Substitutions in a nanobody designed against a DUF2513 domain protein

The starting design was a nanobody (VHH) modelled against a DUF2513 domain-containing protein from Methanogenium, with its CDR2 lying along a target strand and against a neighboring helix. All structures were computer models, and all effects on binding were predicted from them rather than measured.

Target sequence: MKRDMDLIRKILLNIDACEHNDAISGMQIDRYSHQEIAYHVMLLNEAGIIKAKIVCDEGSKIPQEYVIYSITREGYAFLDAFADERLWKKATKVIGDIGDAPIHLVIPLFMELIKAHVI

Starting nanobody: QVQLVESGGGSVQPGESLRLSCQASGRDLRGYTFAWYRQAPGKQRELVARINGEWIFAYGDSAWGRFTISRDNTRNTVYLQMTSLNVEDTAVYYCNGPPHDERGPRGRDRYWGRGTQVTVSS

Modelled complex:
């Protein structure tokens, strides 16, 4: 399963769209599959960007179900910085293709672009 | 001013389907997030489904797999298609629409409809 930073951002925007404290057990985003979304929810949870419960069946590395409870302080810092699509596109151009680097390493890179005034 | 009017509630038997409608009126509402919430007697209000744009949706645990939210922008109407209903789906269902105040990045106070009753009983 390939990490997709556009999907990461869209998941956070979708969680943040309404009242806080909404528990979310399913999402549909553009043409992404349920499996792609569940995988990224797991990555966000492991990186401390959201708080979620993840259900993986029968030794699967791919989560089957989830319940998202909230975005963390670190998650909101990222989302607030990159809710503006113009800044998002600039950041992704500057960073480019970083392969399958873990989310907990990638998010600080995006935040550093803001702090260093590169974008 | 925005008004949200829900309709389509009623009484059904377990296993049946029901379609709720939320008619929005007032200013142009394209691009805003809409949601359905529900509140059963003695329970807290909970998210059922949310639509943000044309291709971005969120679902609460009660709805995931059974309910579908959709929008018809030409009619300024948001729908909730409910299938495989059971007695635990008995609740007042509320439409939730755009913010009253667009100040701040996330707007907090949103328009609510008055609700429509859904009753599932055998």
């Amino acid at each position: 399963m390939k990490r997709d930073m556009d999907l990461i951002r869209k998941i956070l925007l979708n969680i943040d769209a309404c009242e806080h404290n909404d528990a979310i057990s399913g999402m549909q985003i553009d043409r992404y599959s349920h499996q792609e979304i569940a995988y990224h929810v797991m990555l966000l949870n492991e990186a401390g960007i959201i708080k979620a419960k993840i259900v993986c069946d029968e030794g699967s590395k791919i989560p089957q179900e989830y319940v998202i409870y909230s975005i963390t302080r670190e998650g909101y810092a990222f989302l607030d910085a990159f809710a503006d699509e113009r800044l998002w596109k600039k950041a992704t151009k500057v960073i480019g293709d970083i392969g399958d680097a873990p989310i907990h390493l990638v998010i600080p890179l995006f935040m550093e672009l803001i702090k260093a005034h590169v974008i | 001013q925005v008004q949200l009017v829900e309709s389509g509630g009623g009484s059904v038997q377990p296993g049946e389907s029901l379609r709720l409608s939320c008619q929005a009126s007032g200013r142009d509402l394209r691009g805003y997030t809409f949601a359905w919430y529900r509140q059963a007697p003695g329970k807290q209000r909970e998210l059922v489904a949310r639509i943000n744009g044309e291709w971005i949706f969120a679902y609460g645990d009660s709805a995931w797999g059974r309910f579908t939210i959709s929008r018809d922008n030409t009619r300024n109407t948001v729908y909730l298609q409910m299938t495989s209903l059971n007695v635990e789906d008995t609740a007042v269902y509320y439409c939730n629409g755009p913010p009253h105040d667009e100040r701040g990045p996330r707007g907090r106070d949103r328009y609510w409809g008055r609700g429509t009753q859904v009753t599932v009983s055998s």

Numbering is sequential along each chain, not by an antibody scheme. The binder's Trp55, Phe57 and Tyr59 paired backbone to backbone with the target between Ser25 and Asp30, while its Arg50 and Ile56 met the helix. Framework residues Tyr37 and Leu47 contacted target Asp22, and framework Asp61 and Trp64 contacted target Ser25. From CDR3, Arg106 reached target Asp16 and Asp80. Each trial was made from the running best, initially this design, and compared with it.

1. Arg50 to Lys was paired with Phe57 to Leu. Arg50 had contacted target Asn14, Ala17 and Cys18 and formed a salt bridge with Asp22; Phe57 had lain against target Gln28. Predicted binding was greatly reduced. The variant could not be placed reliably, so contacts could not show which substitution was responsible.

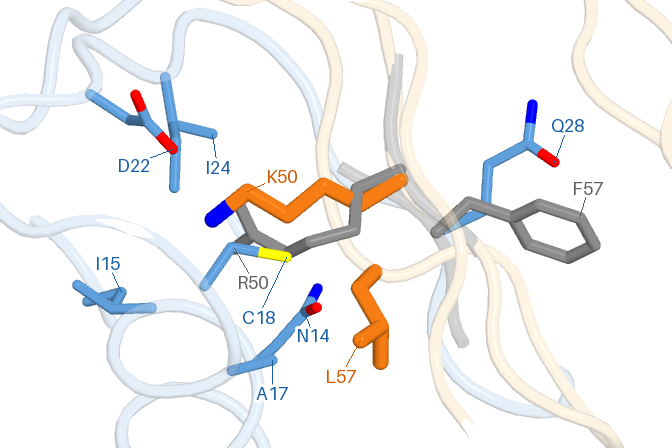
Arg50 to Lys and Phe57 to Leu are overlaid on the earlier pose, with old side chains gray, new ones orange, and target residues including Asn14, Asp22 and Gln28 blue. In every panel, a dashed line is a polar contact in that particular model; the text goes by what most predictions agree on, which may be fewer bonds.

2. Phe57 to Ile and Arg106 to Ser replaced the ring on target Gln28 and the arginine that bridged target Asp16 and Asp80 beside Tyr76. The variant ranked lower. Its pose was uncertain, but a short, neutral serine would be expected to lose both salt bridges.

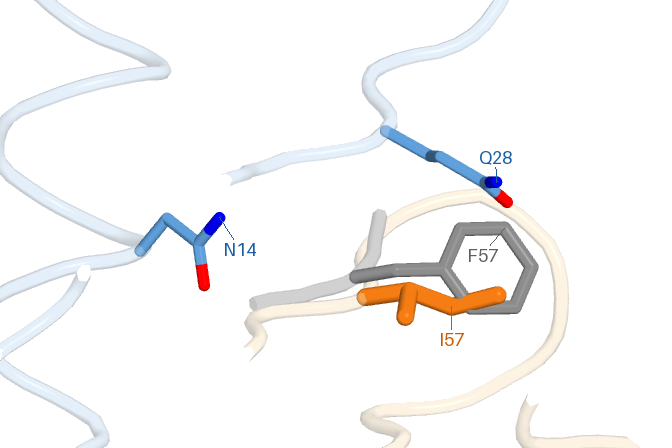
Phe57 to Ile is shown with target Asn14 and Gln28.

3. Ile56 to Lys changed a residue resting on target Asn14 and Ile29, and Arg106 to Lys changed the partner of target Asp16 and Asp80. The design came out far behind in the prediction. No dependable pose emerged; a charge beside nonpolar target Ile29 may have been costly, as may the shorter reach of Lys106.

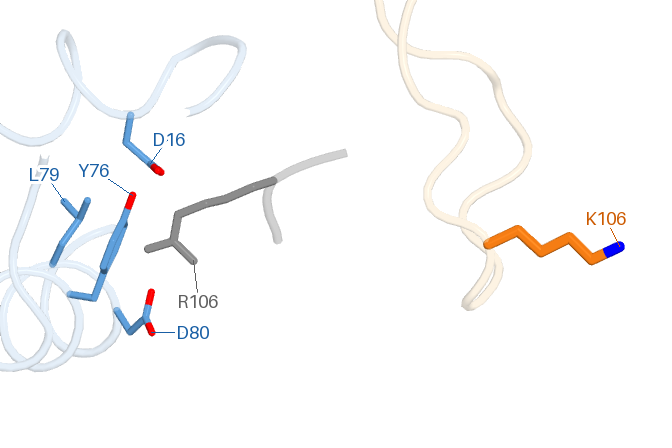
Arg106 to Lys is overlaid on the earlier pose near target Asp16, Tyr76 and Asp80.

4. Thr33 to His in CDR1 came with Gly104 to Arg in CDR3. Thr33 had only grazed target Ala17 and Cys18, and Gly104 had no consistent contact. Predicted binding was greatly improved, and this became the running best. His33 merely brushed Ala17 and Arg104 found no steady partner, so their own contacts did not explain the gain. The effect may have been indirect: binder Asn52 gained a hydrogen bond to target Asn14 and contact with Ala17, although binder Arg50 lost its bond to Asn14 and Arg106 its packing against target Asp16.

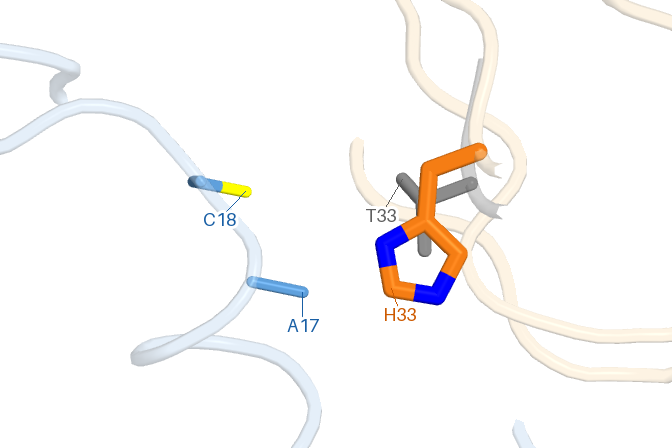
Thr33 to His is shown beside target Ala17 and Cys18.

5. Asn52 to Thr and Trp55 to Gly both altered CDR2. Asn52 had hydrogen-bonded to target Asn14 and touched Ala17, while Trp55 had paired with the backbone of target Asp30. The modelled interaction got weaker. Those bonds disappeared, though binder Arg50 regained its bond to Asn14. Threonine probably lacked the amide's reach, and flexible glycine may have loosened the strand.

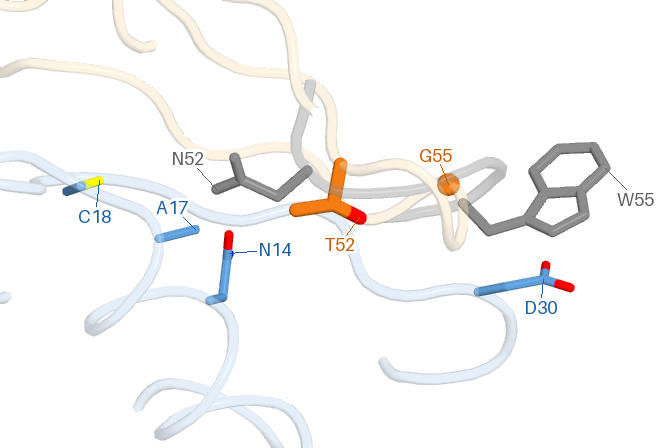
Asn52 to Thr and Trp55 to Gly appear with target Asn14, Ala17 and Asp30.

6. Ala58 to Lys was combined with Arg108 to Glu. Ala58 had sat against target Ile24, whereas Arg108 had scarcely reached target Glu19. The pair was computed to be strongly unfavorable and gave no reliable pose. A long, charged lysine may not have fitted the methyl group's space, and Glu108 could have repelled Glu19.

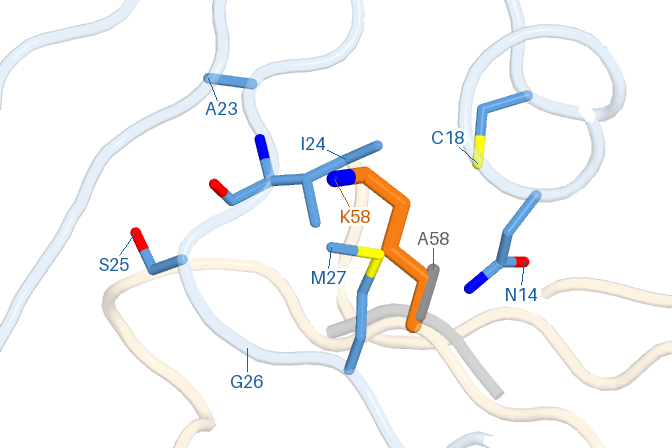
Ala58 to Lys is overlaid on the earlier pose among target Asn14, Cys18, Ile24 and Met27.

7. Trp55 to Met and Arg106 to Lys changed the backbone partner of target Asp30 and the salt-bridge partner of target Asp16 and Asp80. Predicted binding was reduced. Met55 kept the backbone bond, but Lys106 engaged only Asp16. Arginine's broad guanidinium group may suit this acidic patch better than a single amine, though losing the tryptophan ring could also have mattered.

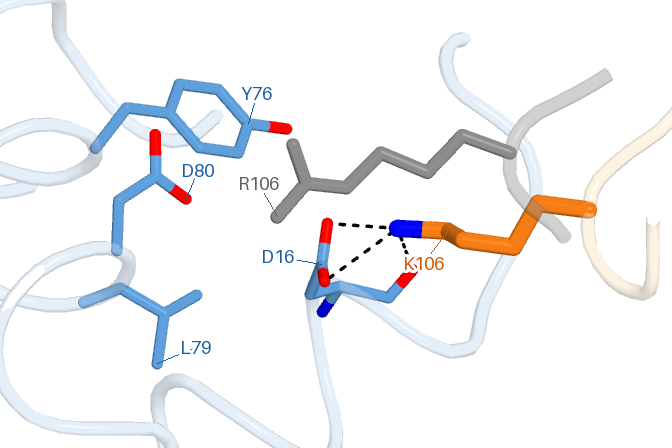
Arg106 to Lys is shown with target Asp16, Tyr76 and Asp80.

8. Ile56 to Met and Phe57 to Ser replaced neighbors that had rested on target Asn14 and Gln28, respectively. The variant ranked higher and became the running best. Met56 contacted target Lys10 and Ile29 as well as Asn14, while Ser57 gave up the packing on Gln28 but kept its backbone hydrogen bonds. Flexible methionine plausibly filled the space between helix and strand better, although neither substitution was tested alone.

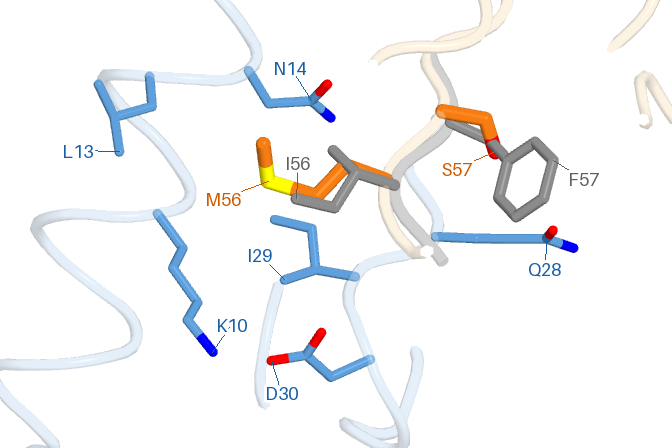
Ile56 to Met and Phe57 to Ser appear with target Lys10, Asn14, Gln28 and Ile29.

9. Ser57 to Ile came with Arg106 to Ala. The Ser57 backbone had bonded to target Asn14 and Gln28, and Arg106 had held a salt bridge to target Asp16. This design came out behind in the prediction. Ile57 added packing on Gln28, but Ala106 hardly reached Asp16 and binder Trp64 lost contact with target Met27. The missing salt bridge was a likely cost.

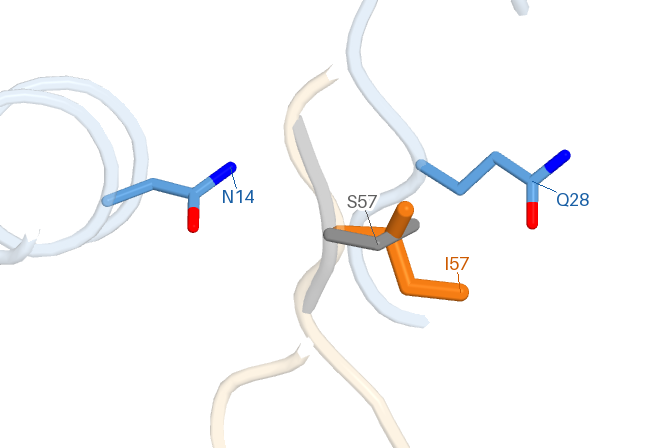
Ser57 to Ile is shown beside target Asn14 and Gln28.

10. Ser57 to Arg and Arg106 to Ser changed the same positions, one bonded to target Asn14 and Gln28, the other to Asp16. The modelled interaction weakened. Arg57 kept the backbone bonds and lay against Gln28, and other CDR2 residues gained contacts, but Ser106 had no steady partner. The additions apparently did not make up for the lost charge pair.

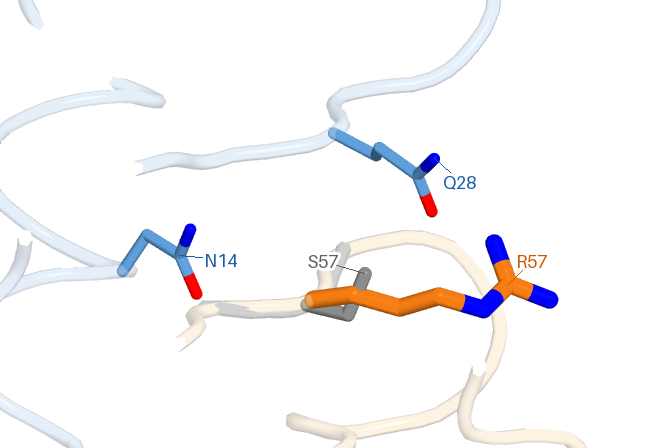
Ser57 to Arg is shown with target Asn14 and Gln28.

11. Tyr59 to Arg was paired with Gly107 to Met. Tyr59 had bonded to the backbone of target Ser25 and Gly26 and covered Gly26 and Gln28; Gly107 had no regular contact. The variant ranked far lower, and its placement was uncertain. Removing a flat ring from the strand may explain this, as may restricting CDR3 by replacing a glycine.

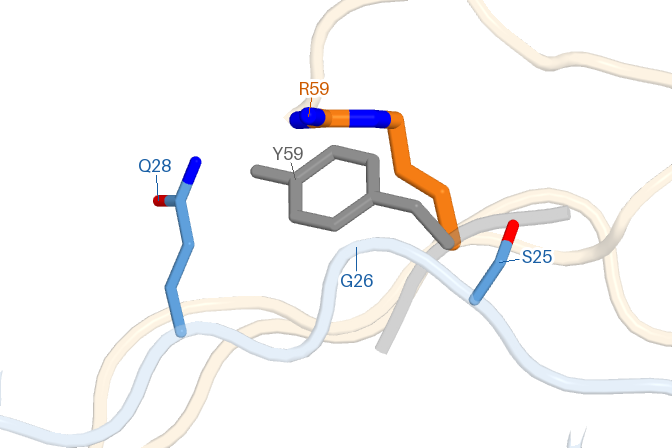
Tyr59 to Arg appears with target Ser25, Gly26 and Gln28.

12. Ser57 to Lys altered the residue bonded to target Asn14 and Gln28, and Pro99 to Lys altered a CDR3 residue without a steady contact. Predicted binding was essentially unchanged, and neither was kept. Lys57 preserved the backbone bonds and leaned on Gln28, while Lys99 found no partner. Position 57 seemed to contribute mainly through its backbone.

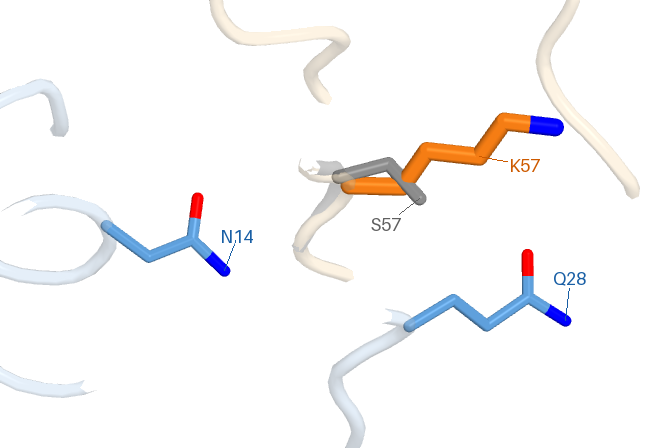
Ser57 to Lys is shown near target Asn14 and Gln28.

13. Arg50 to Trp accompanied Met56 to Leu. Arg50 had bonded to the backbone of target Ala17 and touched Cys18, and Met56 had spanned target Lys10, Asn14 and Ile29. The modelled interaction became much weaker, with no trustworthy pose. Bulky tryptophan may have crowded the end of the helix, or branched leucine may have fitted less well than methionine.

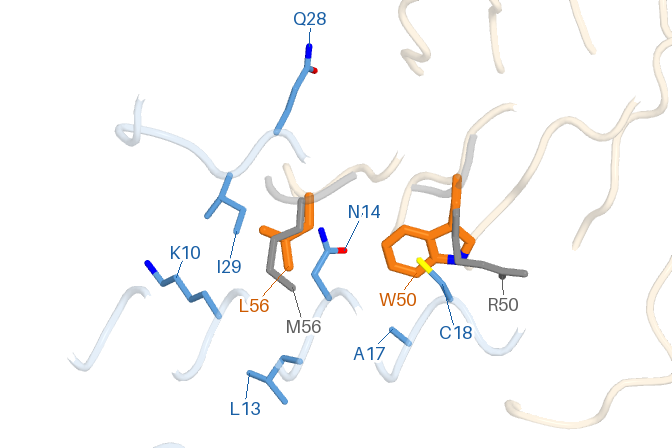
Arg50 to Trp and Met56 to Leu appear with target Lys10, Asn14, Ala17, Cys18 and Ile29.

14. Ser57 to Arg was combined with Arg110 to Trp in CDR3. Ser57 had bonded to target Asn14 and Gln28, and Arg110 had just brushed target Glu19. The variant ranked about level, so the running best stayed. Arg57 packed against Gln28, and Trp110 packed against and hydrogen-bonded to Glu19, without net benefit. This pointed to Arg106 to Ser as the cost in trial 10, unless Trp110 masked a penalty here.

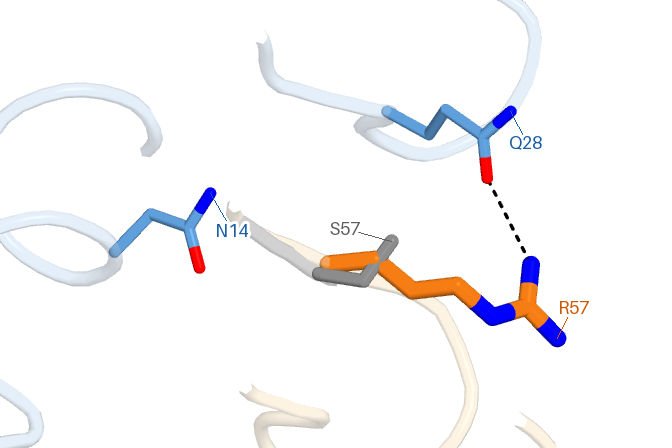
Ser57 to Arg appears beside target Asn14 and Gln28.

15. Arg50 to Lys and Ser57 to Leu replaced the residue against target Ala17 and Cys18 and the one bonded to target Asn14 and Gln28. Predicted binding was sharply reduced. Both new residues kept those contacts, and although binder Trp64 lost target Met27, the contacts did not explain so large a drop. Lys50 and Leu57 had also come together in trial 1, so their effects remained inseparable.

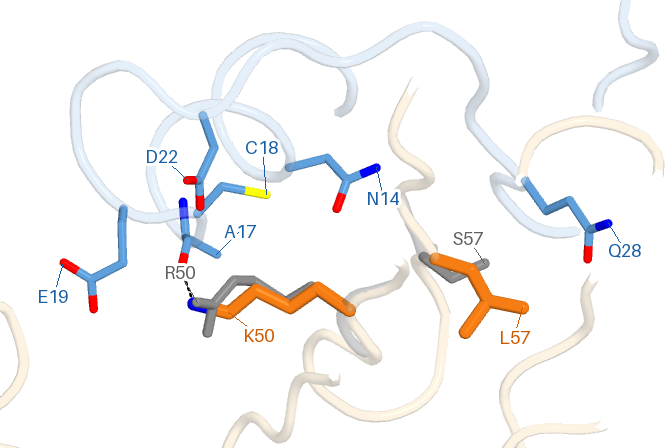
Arg50 to Lys and Ser57 to Leu are shown with target Asn14, Ala17, Cys18 and Gln28.

16. His33 to Pro came with Arg50 to His. Both old residues had touched target Ala17, with Arg50 also bonding to its backbone and contacting target Cys18. The design came out about even in the prediction and was not carried forward. Pro33 made no steady contact, His50 reproduced the arginine's contacts, and binder Arg106 gained target Tyr76. A full positive charge at position 50 therefore seemed dispensable.

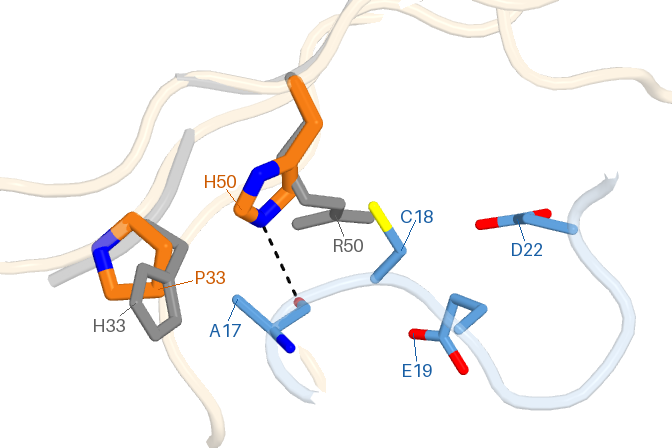
His33 to Pro and Arg50 to His appear with target Ala17, Cys18, Glu19 and Asp22.

17. Arg50 to Ile and Arg106 to Phe changed the hydrogen-bond donor to target Ala17 and the salt-bridge partner of target Asp16. The combination was computed to be unfavorable. Ile50 still touched target Ala17 and Cys18 but made no hydrogen bond, Phe106 only skimmed Asp16, and binder Tyr59 lost its packing on target Gly26. Either lost polar interaction could have contributed.

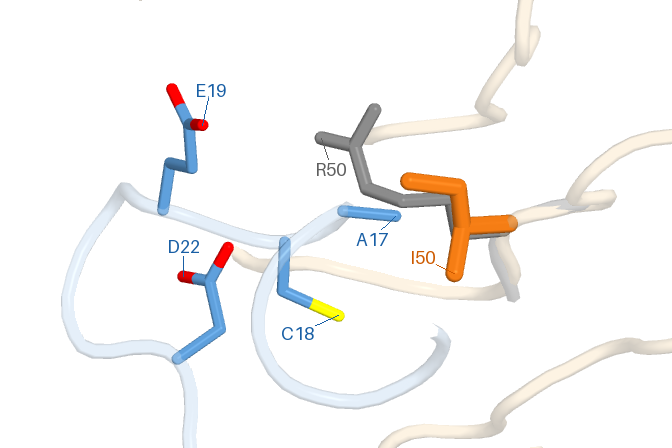
Arg50 to Ile is shown with target Ala17, Cys18, Glu19 and Asp22.

The overall best was the design from trial 8, carrying Thr33 to His, Ile56 to Met, Phe57 to Ser and Gly104 to Arg. It ranked far higher than the start, and its interface was predicted with confidence.

Final nanobody: QVQLVESGGGSVQPGESLRLSCQASGRDLRGYHFAWYRQAPGKQRELVARINGEWMSAYGDSAWGRFTISRDNTRNTVYLQMTSLNVEDTAVYYCNGPPHDERRPRGRDRYWGRGTQVTVSS

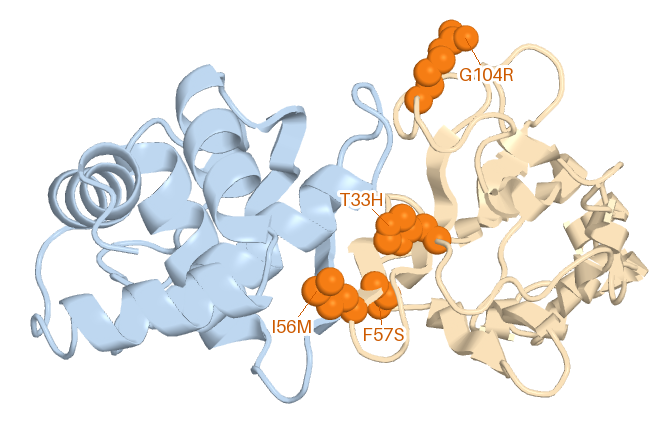
The final complex is shown with the target pale blue, the binder pale orange, and side chains that differ from the start as orange spheres.

Because substitutions came in pairs, preferences at single positions remain inferences. The predictions favored a CDR2 strand whose backbone at positions 55, 57 and 59 paired with the target from Ser25 to Asp30. Along it they favored Trp55, a flexible nonpolar Met56, a small Ala58 and an aromatic Tyr59. Position 57 needed no large side chain, with serine, lysine and arginine appearing in similarly ranked designs. Near the target helix, they favored Asn52 and a planar hydrogen-bond donor, arginine or histidine, at position 50. His33 and Arg104 were favored together for reasons that stayed unclear. The binder's framework contacts through Tyr37, Leu47, Asp61 and Trp64 persisted but were never varied.

The most consistent preference was for Arg106 opposite target Asp16: every design that replaced it ranked lower, even with lysine. The predictions also argued against glycine at binder position 55, long charged side chains at 56, 58 or 59, tryptophan or isoleucine at 50, and Lys50 together with Leu57.